Mutating a nanobody against a trigger factor C-terminal domain-containing protein

Target, from a marine sediment metagenome (possibly one domain of the protein): MTLIVNGEKIEDSIIQQEAERLRPSYEQAFKDMDPKEREAQLLDWSRENVIERVLINQEAKKNDDPIPEAPRARPESSCESSAH

Starting nanobody: QVQLQESGGGLVQPGGSLRLSCIASGRTSSIKEYGWFRQVPGKERTFVSGIMWSSGSTYYVNSVKGRFTISRDRAKNTVYLQMNSLKPEDTAVYYCAASESPDFTIYWGQGTQVTVSS

The predicted pose of the binder on its target:
């Protein structure tokens, strides 16, 4: 599954790096959780952190480049992917 | 800071149901996940269920799957735990938890007692 944020592709290795950064504190908090579910939740956390960081960087770049408004999936009421 | 207020605990017979609520207030914009933990006297606080605030993805400890449902009302900054088919083993103090991004920090409510007894 490929993560795309306003047209920018995010490599799985970036998600995994974020997961490893969070893992010590995360696994301490969830030590009694099933390891498979714990890993899935950690990856979800990691994706959300990386998405937020990418969005911040993209917004910062608007001051340097005249970047047109990019499409994005709607967050809650439905789930849409626009392209591969 | 963020403040969490639980409600909905009480005494119920085995097989009964309860719905816990947690209202979040204060600085909530950095909270990425809400959840419920529970604590039995003499033991550590243990995970029950969590919900990612933005995506709505949900997670459960195996012992409650199929019986408990976590949900959210984003307009009210409220998280719910619907507890069905309650067992005496579910007796505990239930704590609402909020986890702050980007560096994982957990904020706790004061807890609400759930007692499942005949």

The site is largely helical, with aromatic Y26, F30 and W45 alongside acidic D44, E48 and E52. The binder surrounds target W45 with side chains from all three CDR loops, while its framework meets target F30 and the loop that follows. Every structure and binding outcome here is computed, and none is measured. Mutations always refer to the binder, and each round starts from the incumbent, the best design so far.

Round 1 introduces F104A+I106M, which is predicted to impair binding. In CDR3, F104 lies against target L22, S25, Y26, F30 and W45, whereas alanine holds no steady contact. Position 106 only grazes the target with either side chain. Removing the ring from this mostly hydrophobic patch is the likelier cost, though binder P102 picks up target L22 and Y26.

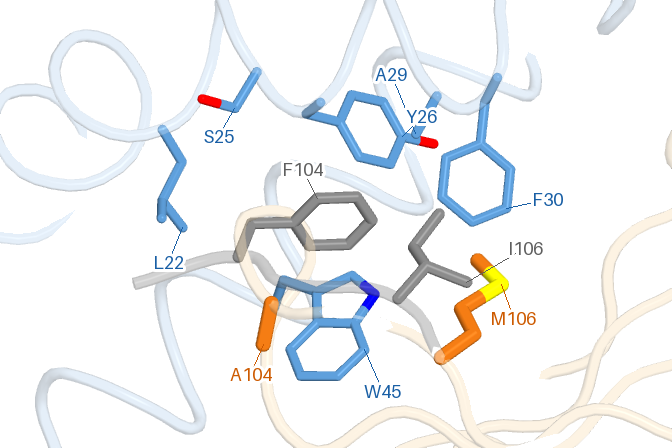
F104A+I106M near target Y26, F30 and W45, with old side chains gray, new ones orange and target residues blue. Each close-up shows one of several predicted models, with close polar atoms joined by dashes; the discussion ignores those that don't recur across predictions.

Round 2, Y59Q+S99V, has lower predicted affinity than the incumbent. Y59 in CDR2 rests on target A40, Q41 and D44 and hydrogen-bonds to D44; glutamine keeps only the Q41 contact. In CDR3, valine meets target W45 as serine does, so suspicion falls mainly on the lost ring.

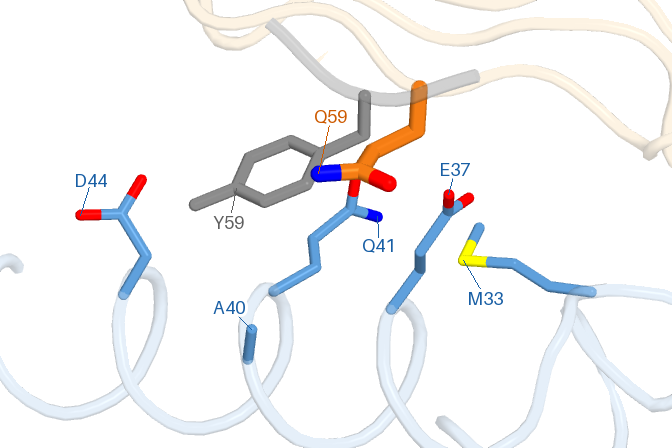
Y59Q beside target A40, Q41 and D44.

With G50E+Y59F in round 3, the binder is expected to bind about as strongly, and the incumbent stays. E50 gives CDR2 new contacts with target F30 and M33. F59 shifts toward target M33 and E37, and binder positions 57 and 59 both lose their hydrogen bonds to target D44. Gains and losses may cancel.

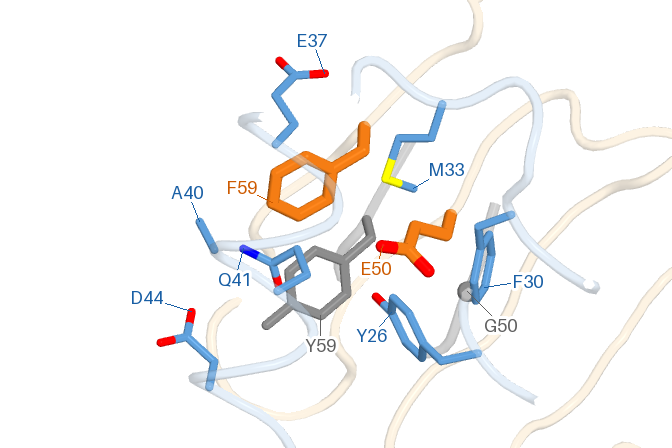
G50E+Y59F with target F30, M33, E37, Q41 and D44.

In round 4, K32G+Y59F impairs modelled binding. K32 in CDR1 lies along target W45 and E48, hydrogen-bonds to N49 and forms a salt bridge with E52; glycine merely brushes W45. F59 keeps the tyrosine's packing without its hydrogen bond. Since Y59F is tolerated in round 3, the missing side chain at 32 probably matters more.

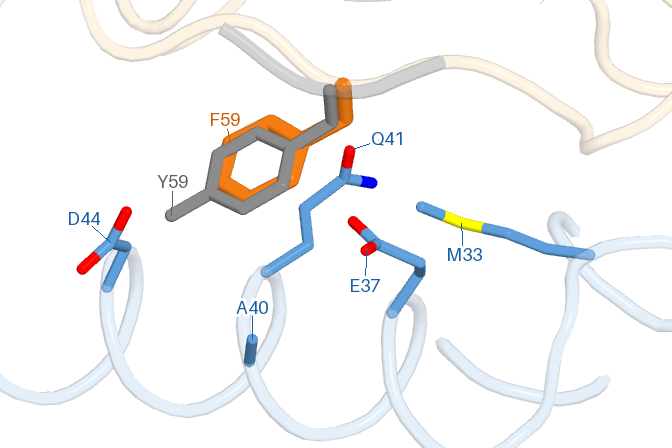
Y59F among target M33, A40, Q41 and D44.

Round 5, S99E+S101F, gives lower computed affinity. Both CDR3 serines sit against target W45 in the incumbent. The variant cannot be placed reliably, so its contacts are unknown, but a charge and a bulky ring may be hard to fit beside the tryptophan.

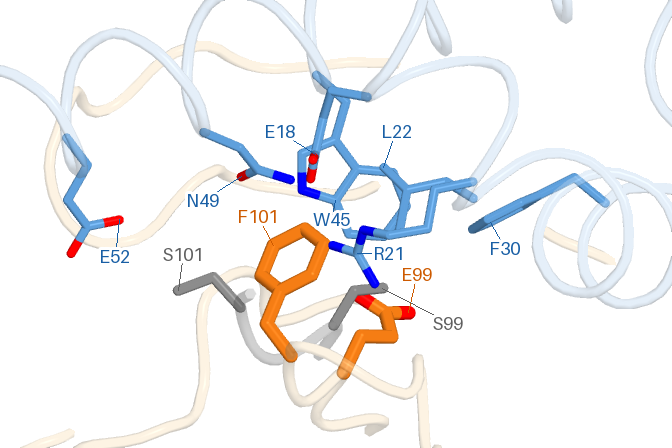
S99E+S101F near target W45, N49 and E52.

Edited by M52N+P102T in round 6, the binder is predicted to bind far less strongly. M52 in CDR2 spans target D44, W45 and E48, and the backbone of P102 in CDR3 hydrogen-bonds to target R21 and N49. No trustworthy complex emerges. Losing methionine's nonpolar reach or proline's restraint on the loop could each be responsible.

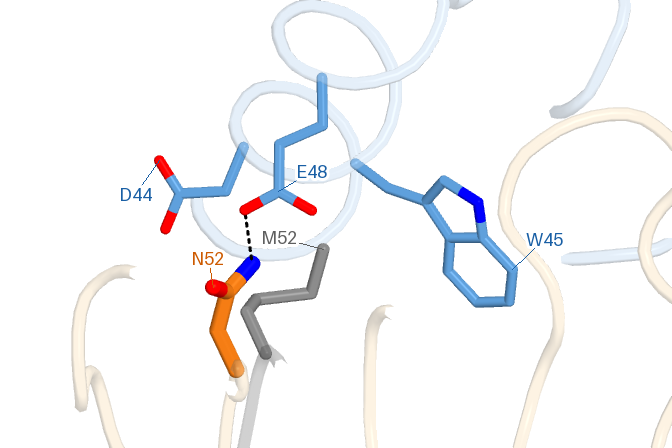
M52N beside target D44, W45 and E48.

Round 7 introduces E33M+P102Y, which severely impairs predicted binding. E33 in CDR1 contacts target Q41 and W45 and hydrogen-bonds to the latter. Methionine is a poor hydrogen-bond partner, and tyrosine at 102 adds bulk while freeing the backbone. With the variant's placement uncertain, these remain possible causes only.

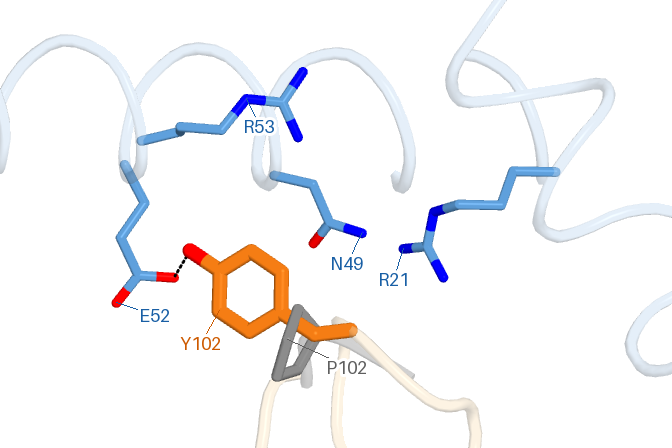
P102Y near target R21, N49, E52 and R53.

Round 8, E33M+S101A, has lower expected affinity than the incumbent. M33 keeps target Q41 and W45 and reaches F30, but loses the hydrogen bond to W45, while A101 only skims W45 and N49. The added hydrophobic contact apparently does not repay what the pair gives up.

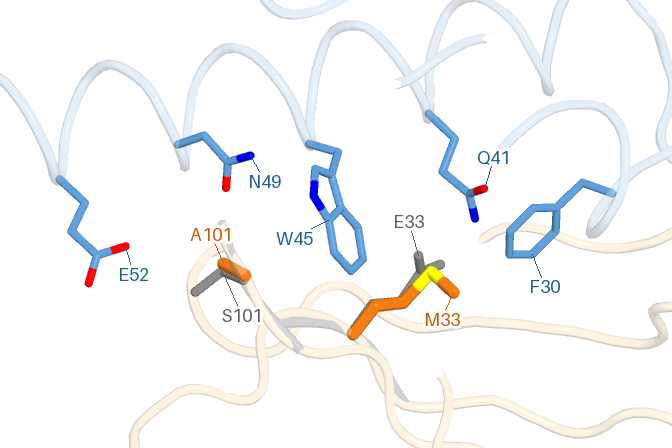
E33M+S101A with target F30, Q41 and W45, the old binder overlaid on the new pose.

With K32N+Y59H in round 9, binding is predicted to be weaker. N32 retains target W45 and the hydrogen bond to N49, but loses E48 and the salt bridge to E52. H59 hydrogen-bonds to target E37 and D44, while binder S57 lets go of D44. Smaller polar side chains may cover this helix less well even when they find partners.

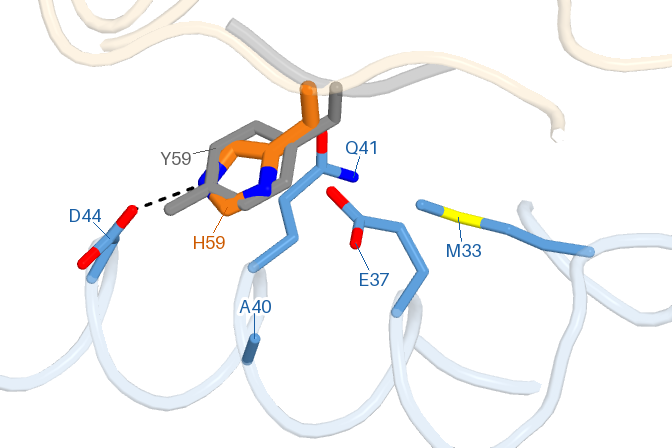
Y59H beside target E37, A40, Q41 and D44.

In round 10, S101G+P102L impairs computed binding. The backbone hydrogen bond to target N49 passes from binder position 102 to G101, and L102 keeps the one to target R21. Binder Y59 also stops resting on target D44. The local bonds largely survive, so the cost may lie in a more flexible CDR3.

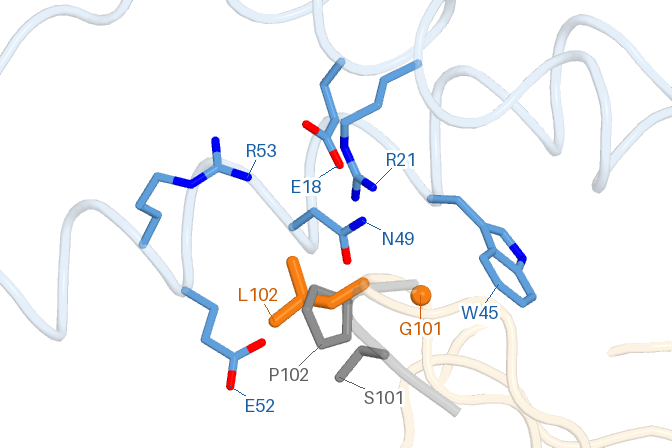
S101G+P102L near target R21, W45 and N49.

Round 11, E100D+S101P, has far lower predicted affinity. In the incumbent's CDR3, E100 hardly reaches target W45 and S101 rests against it. The variant has no dependable binding geometry, and the contacts do not explain so large a drop.

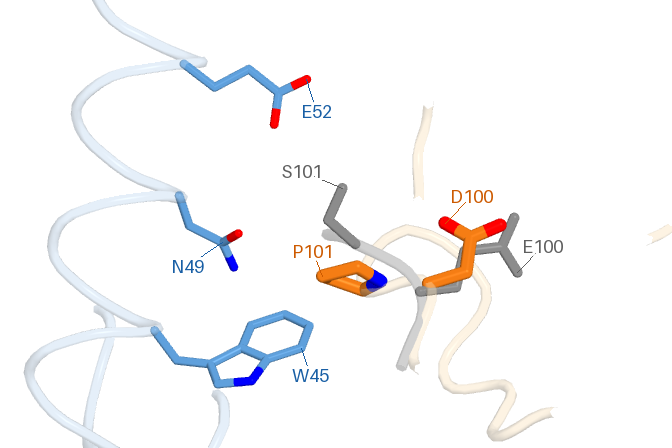
E100D+S101P by target W45, N49 and E52, the variant overlaid on the earlier design's pose.

Carrying Y59S+S101W in round 12, the binder is expected to bind less strongly. Serine removes the ring that covers target A40, Q41 and D44, and tryptophan puts a very large side chain next to target W45. Either could hurt, but the modelled complex is too uncertain to say.

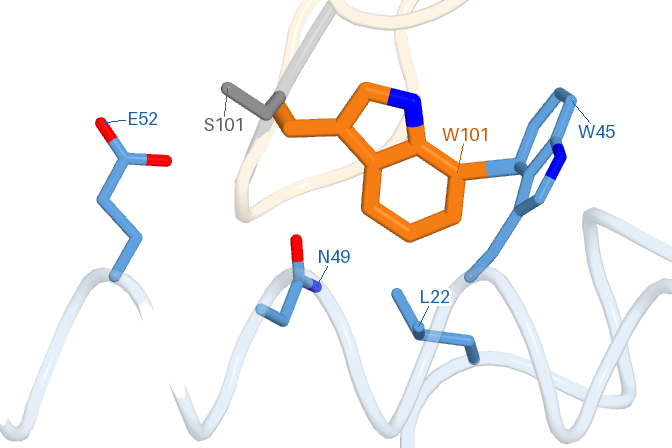
S101W near target L22, W45, N49 and E52.

Round 13 introduces S29F+S54R, which improves predicted binding and becomes the incumbent. S54 in CDR2 scarcely reaches target E48, whereas the longer, positive arginine lies against it and forms a salt bridge. Position 29 in CDR1 has no stable target contact before or after. The salt bridge is the natural explanation, although F29 is not tested separately.

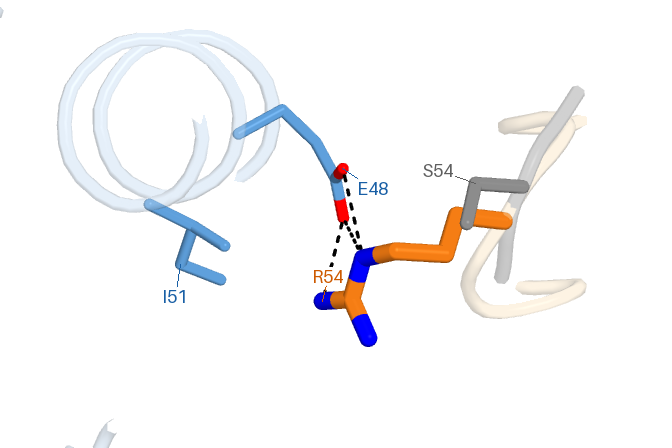
S54R with target E48 and I51.

Round 14, R54M+S101P, has lower computed affinity than the new incumbent. Methionine gives up the salt bridge and most contact with target E48, though binder S55 gains hydrogen bonds to that residue. P101 settles against target W45. The result fits a useful charge at 54, but the proline, also present in round 11, may share the blame.

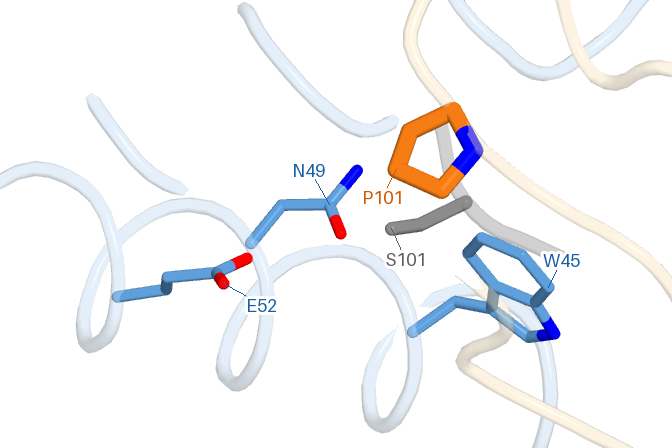
S101P beside target W45, N49 and E52.

With K32L+E100K in round 15, the binder is predicted to bind far more strongly, and both mutations are kept. Leucine gives up the salt bridge to target E52 and fits against W45, E48 and N49. Binder E33 moves its hydrogen bonding from target W45 to Y26 and Q41, and binder S99 now bonds to W45. A nonpolar side chain at 32 plausibly covers the tryptophan better than lysine, glycine or asparagine. Position 100 still only grazes W45, but removing its negative charge near an acidic helix may also help.

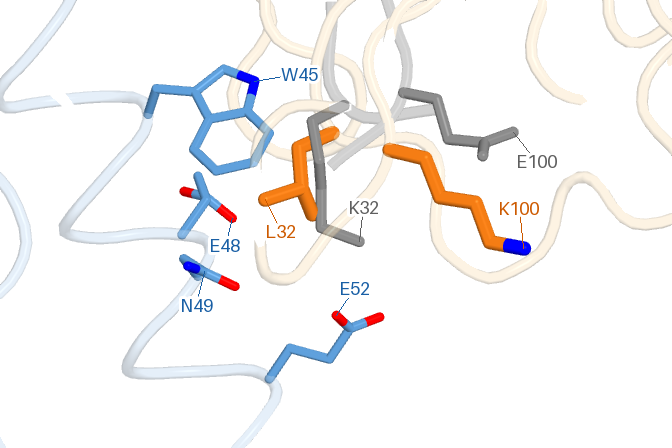
K32L+E100K with target W45, E48, N49 and E52.

In round 16, Y59Q+P102E greatly impairs modelled binding. The incumbent uses Y59 against target Q41 and D44, and the P102 backbone against target R21 and N49. The variant finds no convincing placement, so its contacts cannot be read, but the result echoes earlier losses on replacing this ring or this proline.

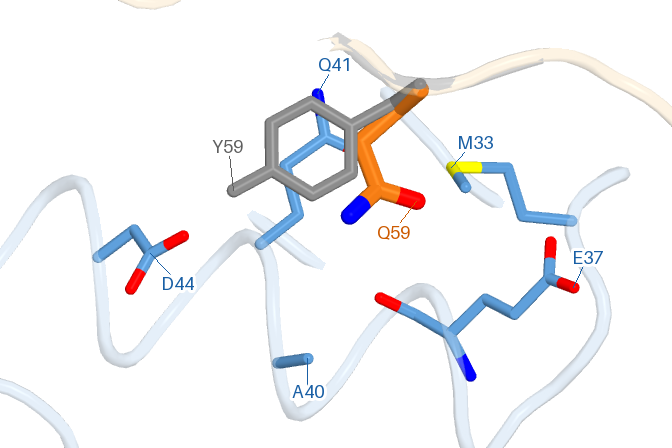
Y59Q near target Q41 and D44, the variant overlaid on the earlier design's pose.

Round 17, S55N+K100S, has higher predicted affinity and takes over as incumbent. S55 in CDR2 only brushes target E48, while asparagine, whose amide is a good donor to carboxylates, hydrogen-bonds to both D44 and E48. S100 stays as marginal to target W45 as the lysine. The new bonds probably supply the gain, and a positive charge at 100 appears dispensable.

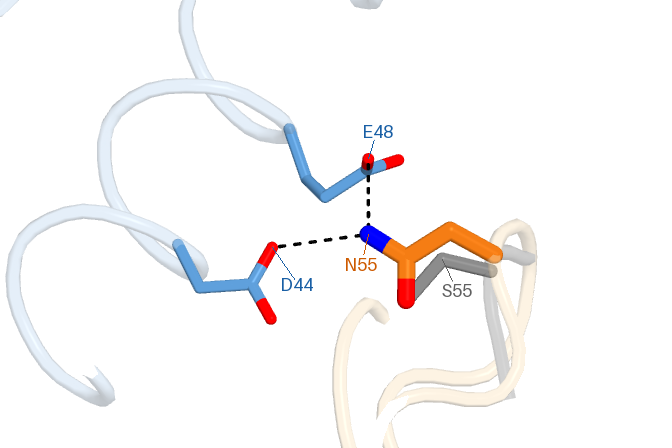
S55N with target D44 and E48.

Edited by Y59F+S101G in round 18, the binder is expected to bind about as strongly, so the incumbent stands. F59 stays on target Q41 and D44 and adds A40, but loses the hydrogen bond to D44. Glycine drops the bond that S101 makes to target E52 in this incumbent. Neither hydroxyl seems essential here.

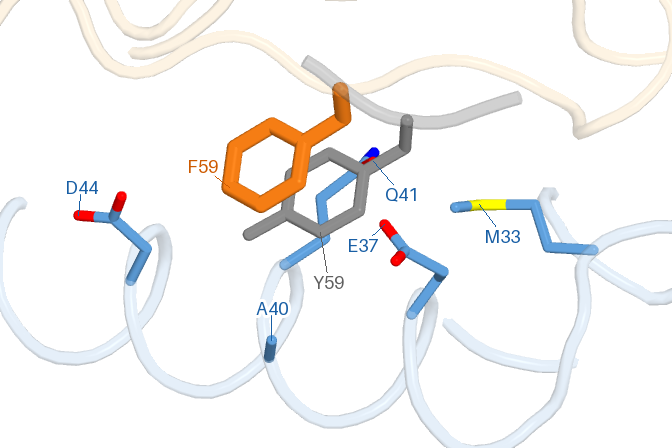
Y59F against target A40, Q41 and D44.

The best design overall comes from round 17. It carries S29F+K32L+S54R+S55N+E100S, has a confidently modelled interface, and is predicted to bind far better than the start.

Final sequence: QVQLQESGGGLVQPGGSLRLSCIASGRTFSILEYGWFRQVPGKERTFVSGIMWRNGSTYYVNSVKGRFTISRDRAKNTVYLQMNSLKPEDTAVYYCAASSSPDFTIYWGQGTQVTVSS

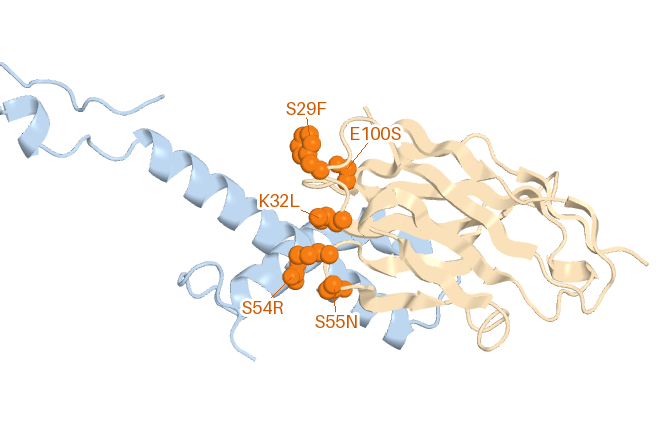
The whole final complex, with the target pale blue, the binder pale orange and side chains that differ from the start as orange spheres.

For this target, the predictions favor covering the aromatic residues and giving the neighbouring acids polar partners, though paired mutations make each single assignment an inference. The covering comes from a nonpolar leucine at binder position 32 and M52 on target W45, and from the ring of binder F104 across target Y26, F30 and W45. Binder E33 and S99 add hydrogen bonds around that patch. Toward target D44 and E48, the favored CDR2 has a long positive side chain at 54, hydrogen-bond donors at 55 and 57, and tyrosine or phenylalanine at 59.

The favored design also keeps binder P102 bonded through its backbone to target R21 and N49, and binder D103 paired with R21. Its framework sets F37 and F47 on target F30, and E44 and K65 form salt bridges with target K31 and E37 respectively; these positions and D103 are never varied. The predictions argue against shrinking binder position 104, putting glycine or asparagine at 32, placing smaller polar residues at 52 or 59, swapping E33 for methionine, replacing P102, or putting proline or a bulky ring at 101.